The starting design is an antibody Fv set against an HMA domain-containing protein from Alphaproteobacteria.

Starting design: VH: QVQLVQSGAEVKKPGASVKVSCKASGYDFTSYYMNWMRQAPGQGLEWMGWINARNGDTTYADKFQGRVTFTLDTSISTAYMELSRLRSDDTAVYYCARDPGEFLDFDEGYWGQGTLVTVSS VL: DVVMTQSPLSLPVTLGQPASISCRSSQSLHELGGNYLLHWYLQKPGQSPQLLIYLASDRASGVPDRFSGSGSGTDFTLKISRVEAEDVGVYYCMQAEYVPWTFGQGTKLEIK

Target: MSALFAAPAFAAEQVVRLEVGGLTCPSCSFIVGNSLKSVESVVIEDFAEGEDPSEGLYTVRFDDEVTSTDALIAAVEENGYPAALLEDPVSGEGS

Structure prediction before any mutation:
């Protein structure tokens, strides 16, 4: 048994996708992105505008020992933007 | 790297129209808004409006409503601003800008080099 | 239209000294999760404007940490902790909450 079995080395990091609505202005994606970046450990890896320009999809990486998906959603919703976790995770599921 | 390259300087008479082009490179053109600003000689900046490059939706500042038209040619990643019924006080440097930034570059802004339009009789 | 008023309009500064520019809006900007839709730009001589500070307090990419922004509501401030020769130009604030977006008149910073 060695330090290689320190399970949190990879389990602490998660990548999720957040669907965000209400993006009706050029500044709106700024506000949402900045709100997410203010949450501890958060890095935005990707953003894609939806078929409806008022919708966006944020790909967010974070340390799940200090931050949760509920915290991500709360941060976005505090600014008046509806947010929801997209359930199709990136980890090999779409192969 | 993102670049916005504008068409060259123009000299026009009052009553004419001008069309300024803004060719974008280095990013997905249809994923961002394009803004238009102008700056009269020795003066400050004035926002004219924006166009959403994905769907062509426009918002014009009221001052320019009815005289300005923003259009796109997405096949060549180019935005256009046309200003009609020119007056001498339309003499200005006209800028296109992807600013404020969006997606992954929330902390970046890009402006074209500017296009001088001179309106004189 | 929301009027953005900068002061001073002319700002001569000795190299290495601090500088401060005020921007006041005629209508209050709303706080959005600790953020304000208020941006600062620098237009160096002969150049296009470039973004310095976005959302009142966040530095744009590549902007030195001697630049800082602060403020809320109607009163916003840009500070330069130590002015360098490359900081010469005209500084503009802009509000992006209300249509039309509006700029301040500009503050011309010069080395004396």
């Amino acid at each position: 048994m060695s330090a290689l079995f320190a399970a949190p080395a990879f389990a602490a990091e998660q990548v999720v996708r957040l669907e965000v609505g209400g993006l009706t202005c050029p500044s709106c994606s700024f506000i949402v992105g900045n709100s997410l970046k203010s949450v501890e450990s958060v890095v935005i890896e990707d953003f894609a505008e939806g078929e409806d320009p008022s919708e966006g999809l944020y790909t967010v990486r974070f340390d799940d020992e200090v931050t949760s998906t509920d915290a991500l959603i709360a941060a976005v919703e505090e600014n008046g933007y509806p947010a929801a976790l997209l359930e199709d995770p990136v980890s090999g599921e779409g192969s | 790297q993102v670049q916005l390259v504008q068409s060259g300087a123009e000299v026009k008479k009052p009553g004419a129209s001008v069309k300024v082009s803004c060719k974008a490179s280095g990013y997905d053109f249809t994923s961002y808004y394009m803004n238009w600003m102008r700056q009269a000689p020795g003066q400050g900046l004035e926002w004219m409006g924006w166009i959403n490059a994905r769907n062509g939706d426009t918002t014009y500042a009221d001052k320019f409503q009815g005289r300005v038209t923003f259009t796109l040619d997405t096949s060549i990643s180019t935005a256009y601003m046309e200003l009609s019924r020119l007056r001498s006080d339309d003499t200005a440097v006209y800028y296109c800008a992807r600013d404020p930034g969006e997606f992954l570059d929330f902390d970046e802004g890009y402006w074209g080099q500017g296009t001088l339009v001179t309106v004189s009789s | 239209d929301v009027v953005m008023t900068q002061s001073p309009l002319s700002l001569p500064v000795t190299l290495g000294q601090p500088a401060s520019i005020s921007c006041r809006s005629s209508q209050s900007l709303h706080e959005l999760g600790g953020n304000y839709l208020l941006h600062w730009y620098l237009q160096k001589p002969g150049q296009s404007p470039q973004l310095l500070i976005y959302l009142a307090s966040d530095r744009a990419s590549g902007v030195p940490d001697r630049f800082s922004g602060s403020g809320s509501g109607t009163d916003f401030t840009l500070k330069i902790s130590r002015v360098e020769a490359e900081d010469v130009g005209v500084y503009y604030c802009m509000q992006a909450e209300y249509v039309p977006w509006t700029f301040g008149q500009g503050t011309k910073l010069e080395i004396k």

All structures and binding outcomes here are computational estimates, and none has been measured. Residues are numbered sequentially along each chain, without an antibody numbering scheme.

Heavy Y33, heavy W50 and light W101 gather around P26 in a target loop. Along the helix that follows, heavy F106, light Y54 and light L55 meet target F30, while light L32 and L37 meet target I31. Toward the target's strands, heavy L104 rests on I44 and D46, and heavy R54 forms a salt bridge with target E49, which also lies near heavy E102.

## Candidate 1: heavy G101→F

Heavy G101, in CDR-H3, only grazes target F30. Predicted affinity after G101→F stands above that of the starting design, and this candidate becomes the running best.

The new ring lies against target S27 and F30, plausibly covering surface that glycine leaves open. The pose also shifts: heavy F103 gains a backbone hydrogen bond with target F30, heavy L104 trades target D46 for Y58, and heavy F106 leaves target F30. Heavy E102 moves away from the like charge of target E49, which may help too.

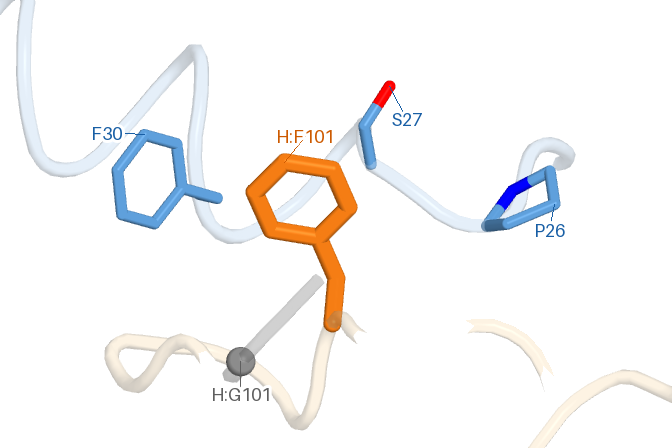
Heavy G101→F beside target P26, S27 and F30, with the old side chain gray, the new one orange and the target's residues blue. The close-ups each come from a single predicted structure, whose polar contacts are dashed; a bond that most other predictions lack is treated as absent in the text.

## Candidate 2: heavy Y33→V and light L55→I

Heavy Y33, in CDR-H1, lies against target C25 and P26 and hydrogen-bonds to the backbone of target T24 and C25. Light L55, in CDR-L2, touches target F30. The modelled interface after Y33→V and L55→I is plausibly less stable, so neither is kept.

Valine retains only target P26, and isoleucine has no steady contact. Both mutations give something up, and their costs cannot be separated.

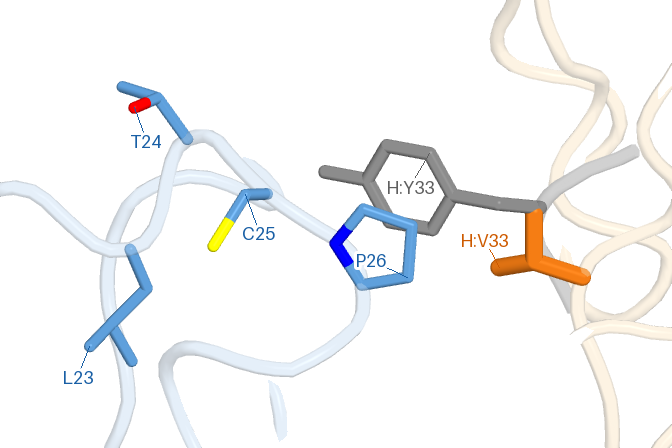
Heavy Y33→V beside target L23, T24, C25 and P26.

## Candidate 3: heavy Y33→R

This mutation replaces the same tyrosine, at target T24, C25 and P26, with a flexible, positively charged side chain. Y33→R is predicted to destabilize the complex greatly, and tyrosine stays.

The candidate cannot be placed reliably on the target, so its contacts are unknown. One inference is that arginine is a poor substitute for a ring against this uncharged stretch of loop.

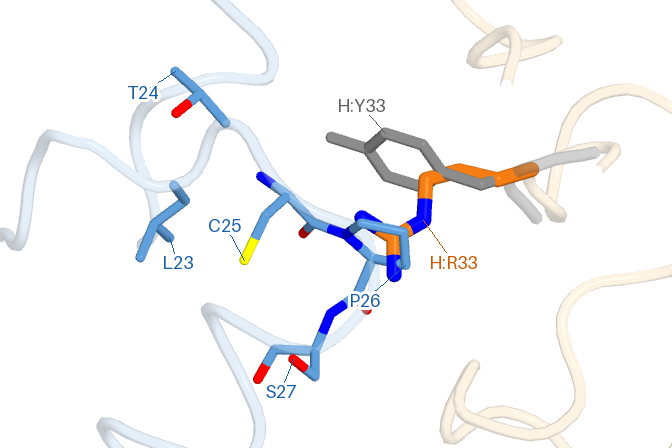
Heavy Y33→R, laid onto the earlier design's pose, beside target L23 through S27.

## Candidate 4: light N35→I

Light N35, in CDR-L1, makes only glancing contact with target N34. Predicted affinity after N35→I stands far above that of the running best, and the mutation is carried forward.

Isoleucine itself merely brushes target F30, I31 and N34. Nearby, however, the backbone of light G33 gains hydrogen bonds to target N34 and N79, and heavy L104 reaches target S29. The benefit may therefore be indirect, arising from how the loop settles against the helices.

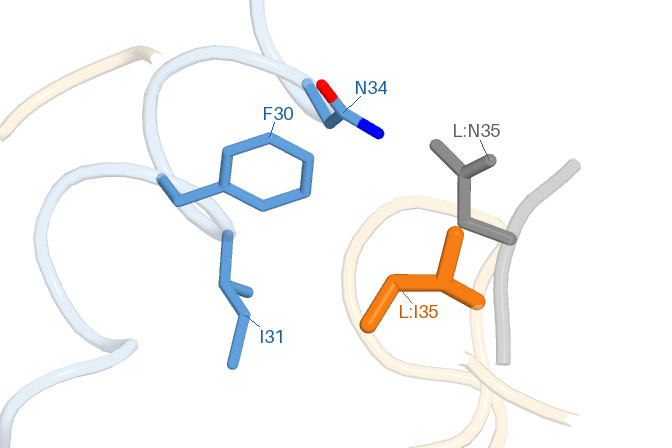
Light N35→I beside target F30, I31 and N34.

## Candidate 5: heavy D105→E

Heavy D105, in CDR-H3, sits just within reach of target F30. The modelled interface after D105→E is plausibly as stable as before, and aspartate stays.

Glutamate has the same charge and makes the same faint contact. Its extra length apparently finds nothing to engage.

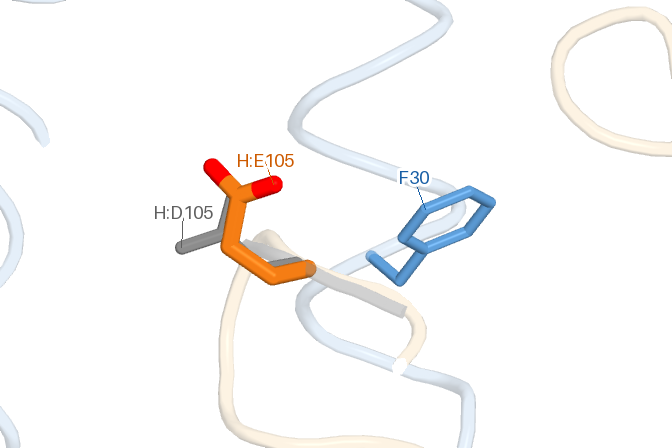
Heavy D105→E beside target F30.

## Candidate 6: heavy W50→F

Heavy W50, in CDR-H2, presses against target C25 and P26. W50→F is computed to leave the complex about as stable as it was, and is not adopted.

Phenylalanine reaches both target residues, which suggests that a single aromatic ring supplies enough surface here.

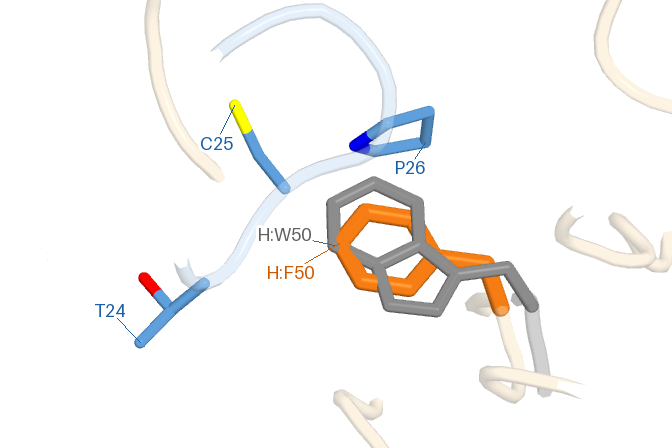
Heavy W50→F beside target T24, C25 and P26.

## Candidate 7: heavy L104→P

Heavy L104, in CDR-H3, nestles between helix and strands among target S29, I44, F47 and Y58. Predicted affinity after L104→P stands below that of the running best, so leucine remains.

Proline leaves that patch and only skims target F30. The backbone hydrogen bonds from heavy F103 to target S29 and F30 disappear, as does the one from light G33 to target N34. Proline probably both lacks the reach and distorts the loop, and new contacts from heavy R54 to target G50 and P53 do not compensate.

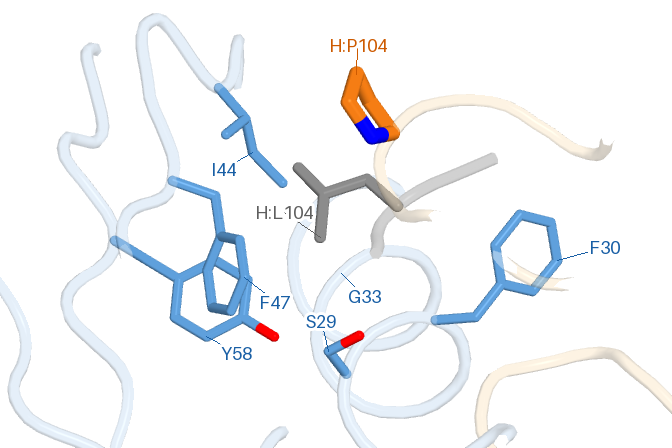
Heavy L104→P among target S29, F30, G33, I44, F47 and Y58.

## Candidate 8: heavy F103→G and light A60→E

Heavy F103 touches target F47 with its ring and bonds to target S29 and F30 through its backbone. Light A60, in CDR-L2, has no steady target contact. Together, F103→G and A60→E are predicted to stabilize the complex, and both enter the running best.

Glycine keeps the backbone bonds while giving up target F47, and glutamate makes no steady contact either. Heavy R54 loses its packing against target E49. These contacts do not explain the gain, and neither mutation can take the credit alone.

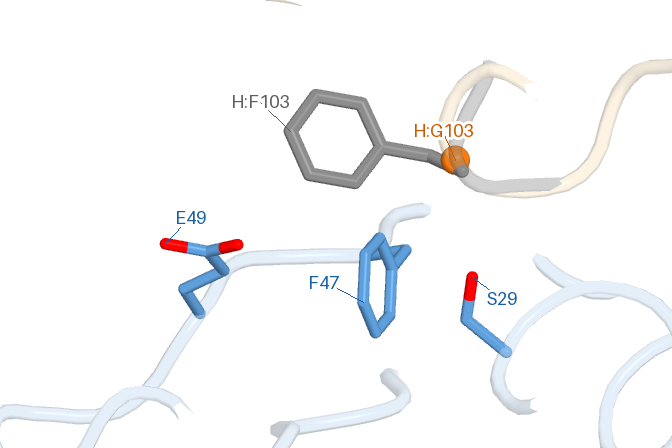
Heavy F103→G beside target S29, F47 and E49.

## Candidate 9: heavy F101→L and heavy D105→E

Heavy F101 now covers target P26, S27 and F30, while heavy D105 grazes target F30. The modelled interface after F101→L and D105→E is plausibly less stable, and the pair is set aside.

Both new residues keep the old partners. Since D105→E alone makes little difference in candidate 5, leucine is the likelier cause. A branched side chain may fit this surface less closely than a flat ring, even when it touches the same residues.

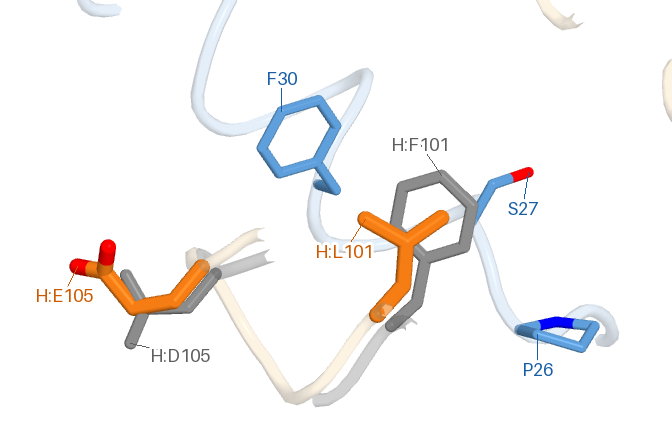
Heavy F101→L and heavy D105→E beside target P26, S27 and F30.

## Candidate 10: heavy R54→S

Heavy R54, in CDR-H2, pairs its positive charge with target E49. Predicted affinity after R54→S stands about level with that of the running best, which keeps arginine.

Serine scarcely reaches target E49, so the salt bridge seems to contribute little. This is common where water competes for both charges.

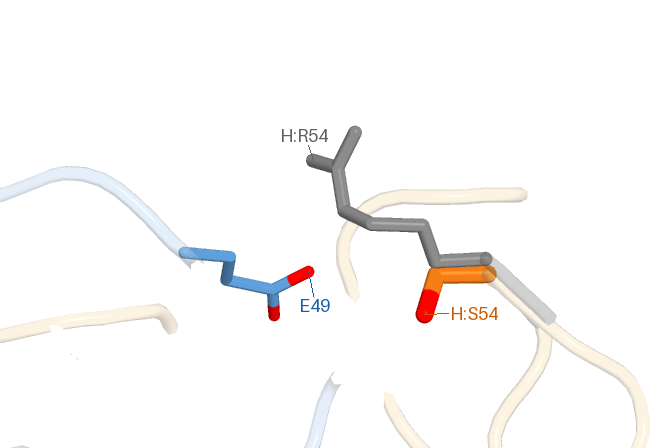
Heavy R54→S beside target E49.

## Candidate 11: light W101→Y

Light W101, in CDR-L3, rests on target P26. The modelled interface after W101→Y is plausibly as stable as before, and tryptophan is retained.

Tyrosine touches the proline more lightly, while heavy R54 regains packing against target E49. Either the changes offset each other or this position does not need the full bulk of tryptophan.

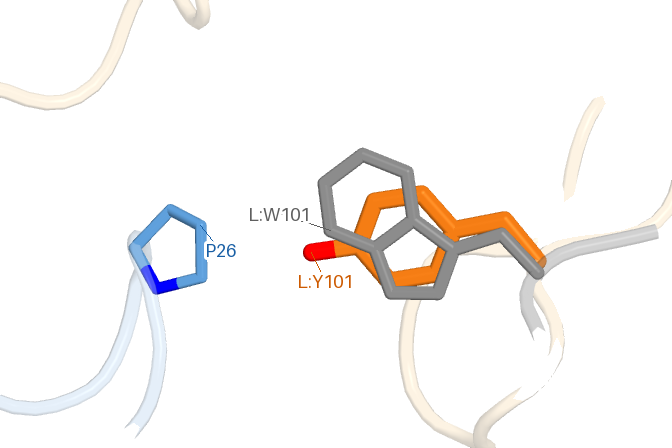
Light W101→Y beside target P26.

## Candidate 12: light I35→Y

Light I35 brushes F30, I31 and N34 on the target helix. I35→Y is computed to leave the stability of the complex essentially unchanged, so isoleucine stays.

Tyrosine lies more fully against target F30 and N34. In exchange, light G33 loses its hydrogen bond to target N34, and light L37 loses contact with target S27. More direct packing plausibly comes at the expense of the surrounding loop's fit.

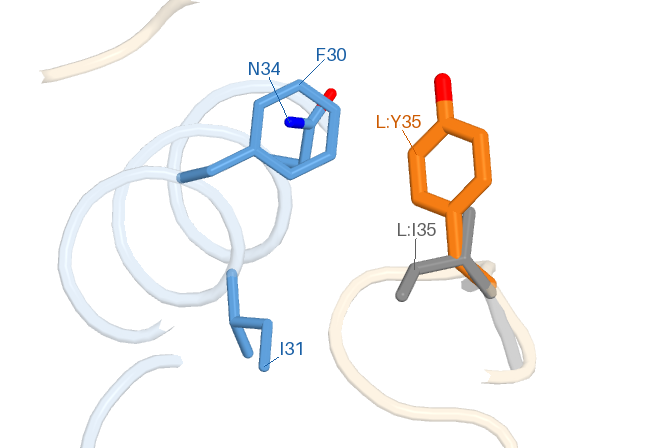
Light I35→Y beside target F30, I31 and N34.

## Candidate 13: heavy Y33→A

In the running best, heavy Y33 lies across target C25 and P26. Predicted affinity after Y33→A stands below that of the running best, and the mutation is dropped.

Alanine touches only target P26. Heavy L104 also loses target S29, and light L37 loses target S27. As with valine, a short side chain seems unable to span the target's cysteine and proline.

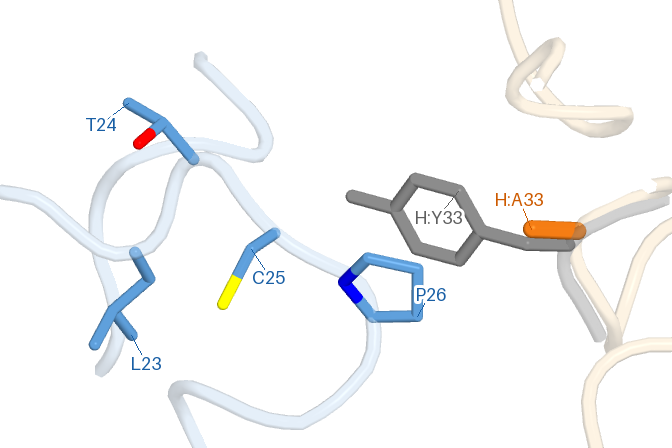
Heavy Y33→A beside target L23, T24, C25 and P26.

## Candidate 14: heavy W50→L and heavy F101→L

Heavy W50 contacts target C25 and P26, and heavy F101 contacts target P26, S27 and F30. Together, W50→L and F101→L are predicted to destabilize the complex greatly, so both rings stay.

Heavy L50 keeps only target P26, and heavy L101 only target F30. Other side chains close around target F30, but heavy G103 loses its backbone bond to it, and light G33 loses its bonds to target N34 and N79. Removing both rings may unseat the wider interface, though each mutation's share is unknown.

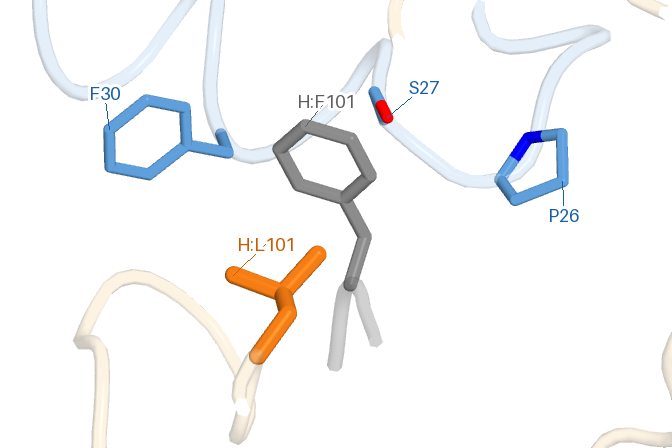
Heavy F101→L beside target P26, S27 and F30.

## Candidate 15: heavy D99→S

Heavy D99, near the start of CDR-H3, sits against target P26. The modelled interface after D99→S is plausibly less stable, and aspartate remains.

Serine hardly reaches the proline. Contacts also lapse between heavy L104 and target S29, light G33 and target N34, and light L37 and target S27. Such scattered losses suggest that aspartate helps position the binding loops.

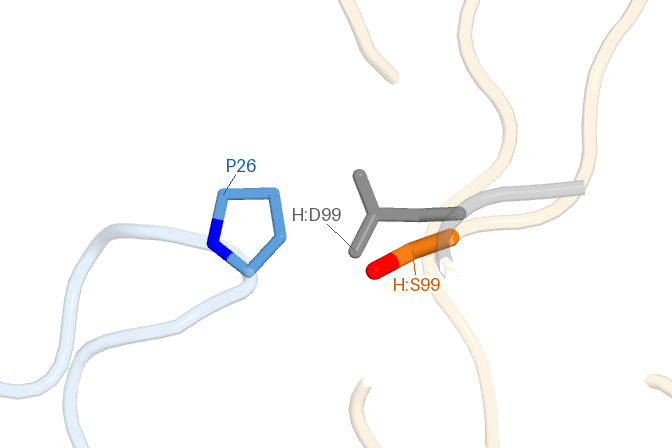
Heavy D99→S beside target P26.

## Candidate 16: heavy R54→H and heavy D99→L

Heavy R54 forms the salt bridge with target E49, and heavy D99 touches target P26. Predicted affinity after R54→H and D99→L stands far below that of the running best, and neither is kept.

Histidine touches and hydrogen-bonds to target E49, but leucine finds no steady contact. Heavy F101 stops packing against target P26 and S27, and new contacts, including a salt bridge from heavy D105 to target K37, do not make up the loss. The serine variants at both positions point toward D99→L as the larger problem, although it is not tested alone.

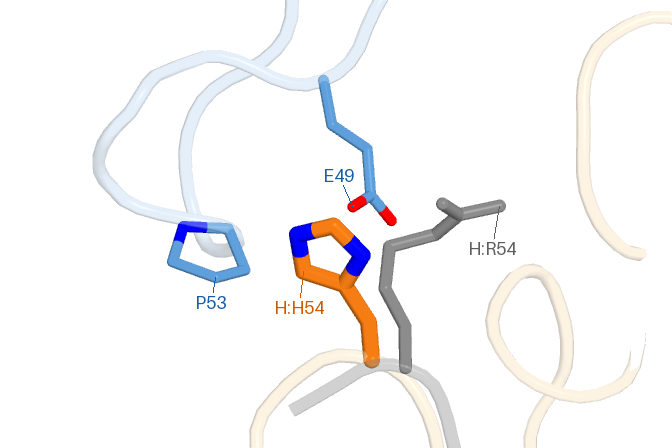
Heavy R54→H beside target E49 and P53.

## Candidate 17: heavy F101→M and light G33→E

Heavy F101 covers target P26, S27 and F30, while light G33 bonds through its backbone to target N34 and N79. The combination of F101→M and G33→E is predicted to destabilize the complex and is not carried forward.

Methionine keeps the ring's partners. Glutamate touches target S38 but loses both backbone bonds, and heavy G103 loses its bond to target F30. The light loop may need glycine's conformational freedom, though methionine could also contribute to the decline.

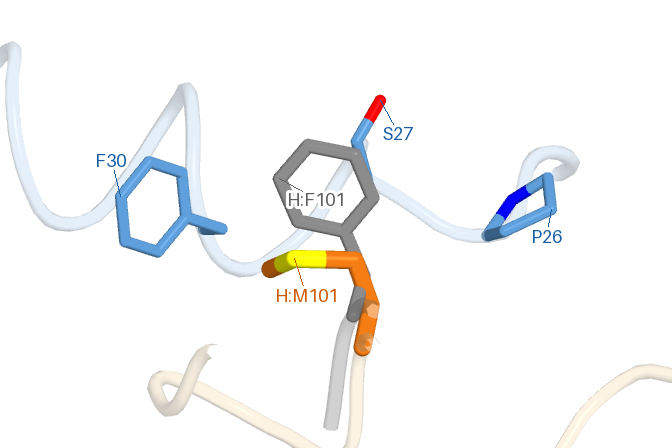
Heavy F101→M beside target P26, S27 and F30.

## Candidate 18: heavy Y33→W and heavy G103→R

Heavy Y33 rests on target C25 and P26, and heavy G103 makes backbone bonds to target S29 and F30. The modelled interface after Y33→W and G103→R is plausibly as stable as before, so the running best stands.

Tryptophan keeps both contacts and adds target T24. Arginine preserves the backbone bonds, lies against target F47 and hydrogen-bonds to that residue's backbone. The pair appears to be tolerated, but additional contacts bring no clear net benefit.

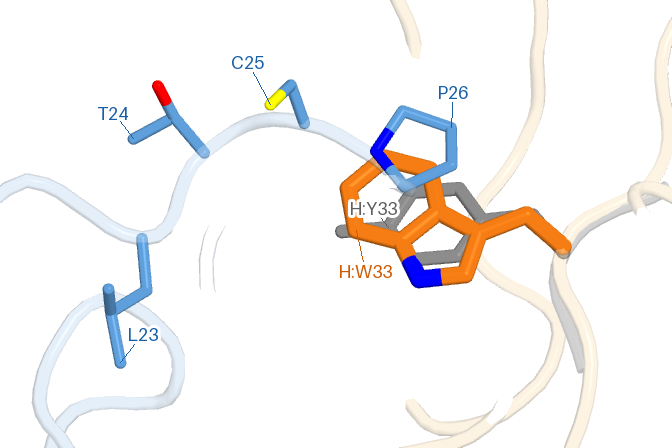
Heavy Y33→W beside target L23, T24, C25 and P26.

## The overall best and what the target wants

Candidate 8 is the overall best, carrying heavy G101→F, heavy F103→G, light N35→I and light A60→E. Its predicted binding is far better than that of the starting design, and its interface is modelled with confidence.

Final design: VH: QVQLVQSGAEVKKPGASVKVSCKASGYDFTSYYMNWMRQAPGQGLEWMGWINARNGDTTYADKFQGRVTFTLDTSISTAYMELSRLRSDDTAVYYCARDPFEGLDFDEGYWGQGTLVTVSS VL: DVVMTQSPLSLPVTLGQPASISCRSSQSLHELGGIYLLHWYLQKPGQSPQLLIYLASDRESGVPDRFSGSGSGTDFTLKISRVEAEDVGVYYCMQAEYVPWTFGQGTKLEIK

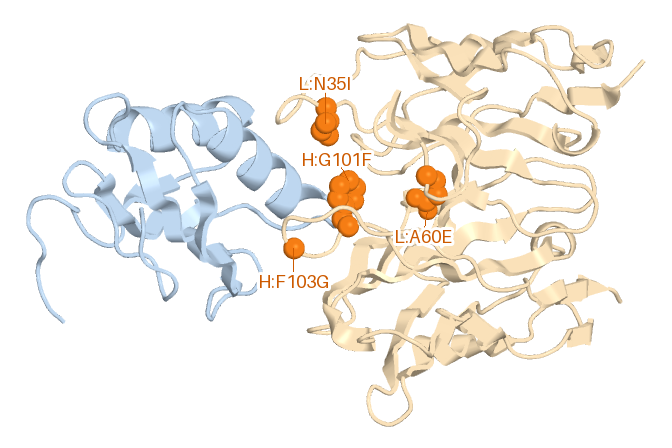
The whole final complex, with the target pale blue, the binder pale orange and the side chains that differ from the start as orange spheres.

The predictions favor aromatic side chains around target C25, P26 and F30: tyrosine or perhaps tryptophan at heavy 33, tryptophan or phenylalanine at heavy 50, and phenylalanine at heavy 101. They also favor aspartate at heavy 99, and leucine at heavy 104 to reach target I44, F47 and Y58.

Along the target's helices, they favor isoleucine or tyrosine at light 35, together with backbone hydrogen bonds from heavy 103 and light 33, both glycine in the best design. There is more latitude at heavy 54, heavy 105 and light 101, which accept serine, glutamate and tyrosine respectively.

The predictions argue against small side chains or arginine at heavy 33, serine at heavy 99 and proline at heavy 104. With less certainty, because these mutations come in pairs, they also disfavor leucine at heavy 50 or 99, leucine or methionine at heavy 101, and glutamate at light 33.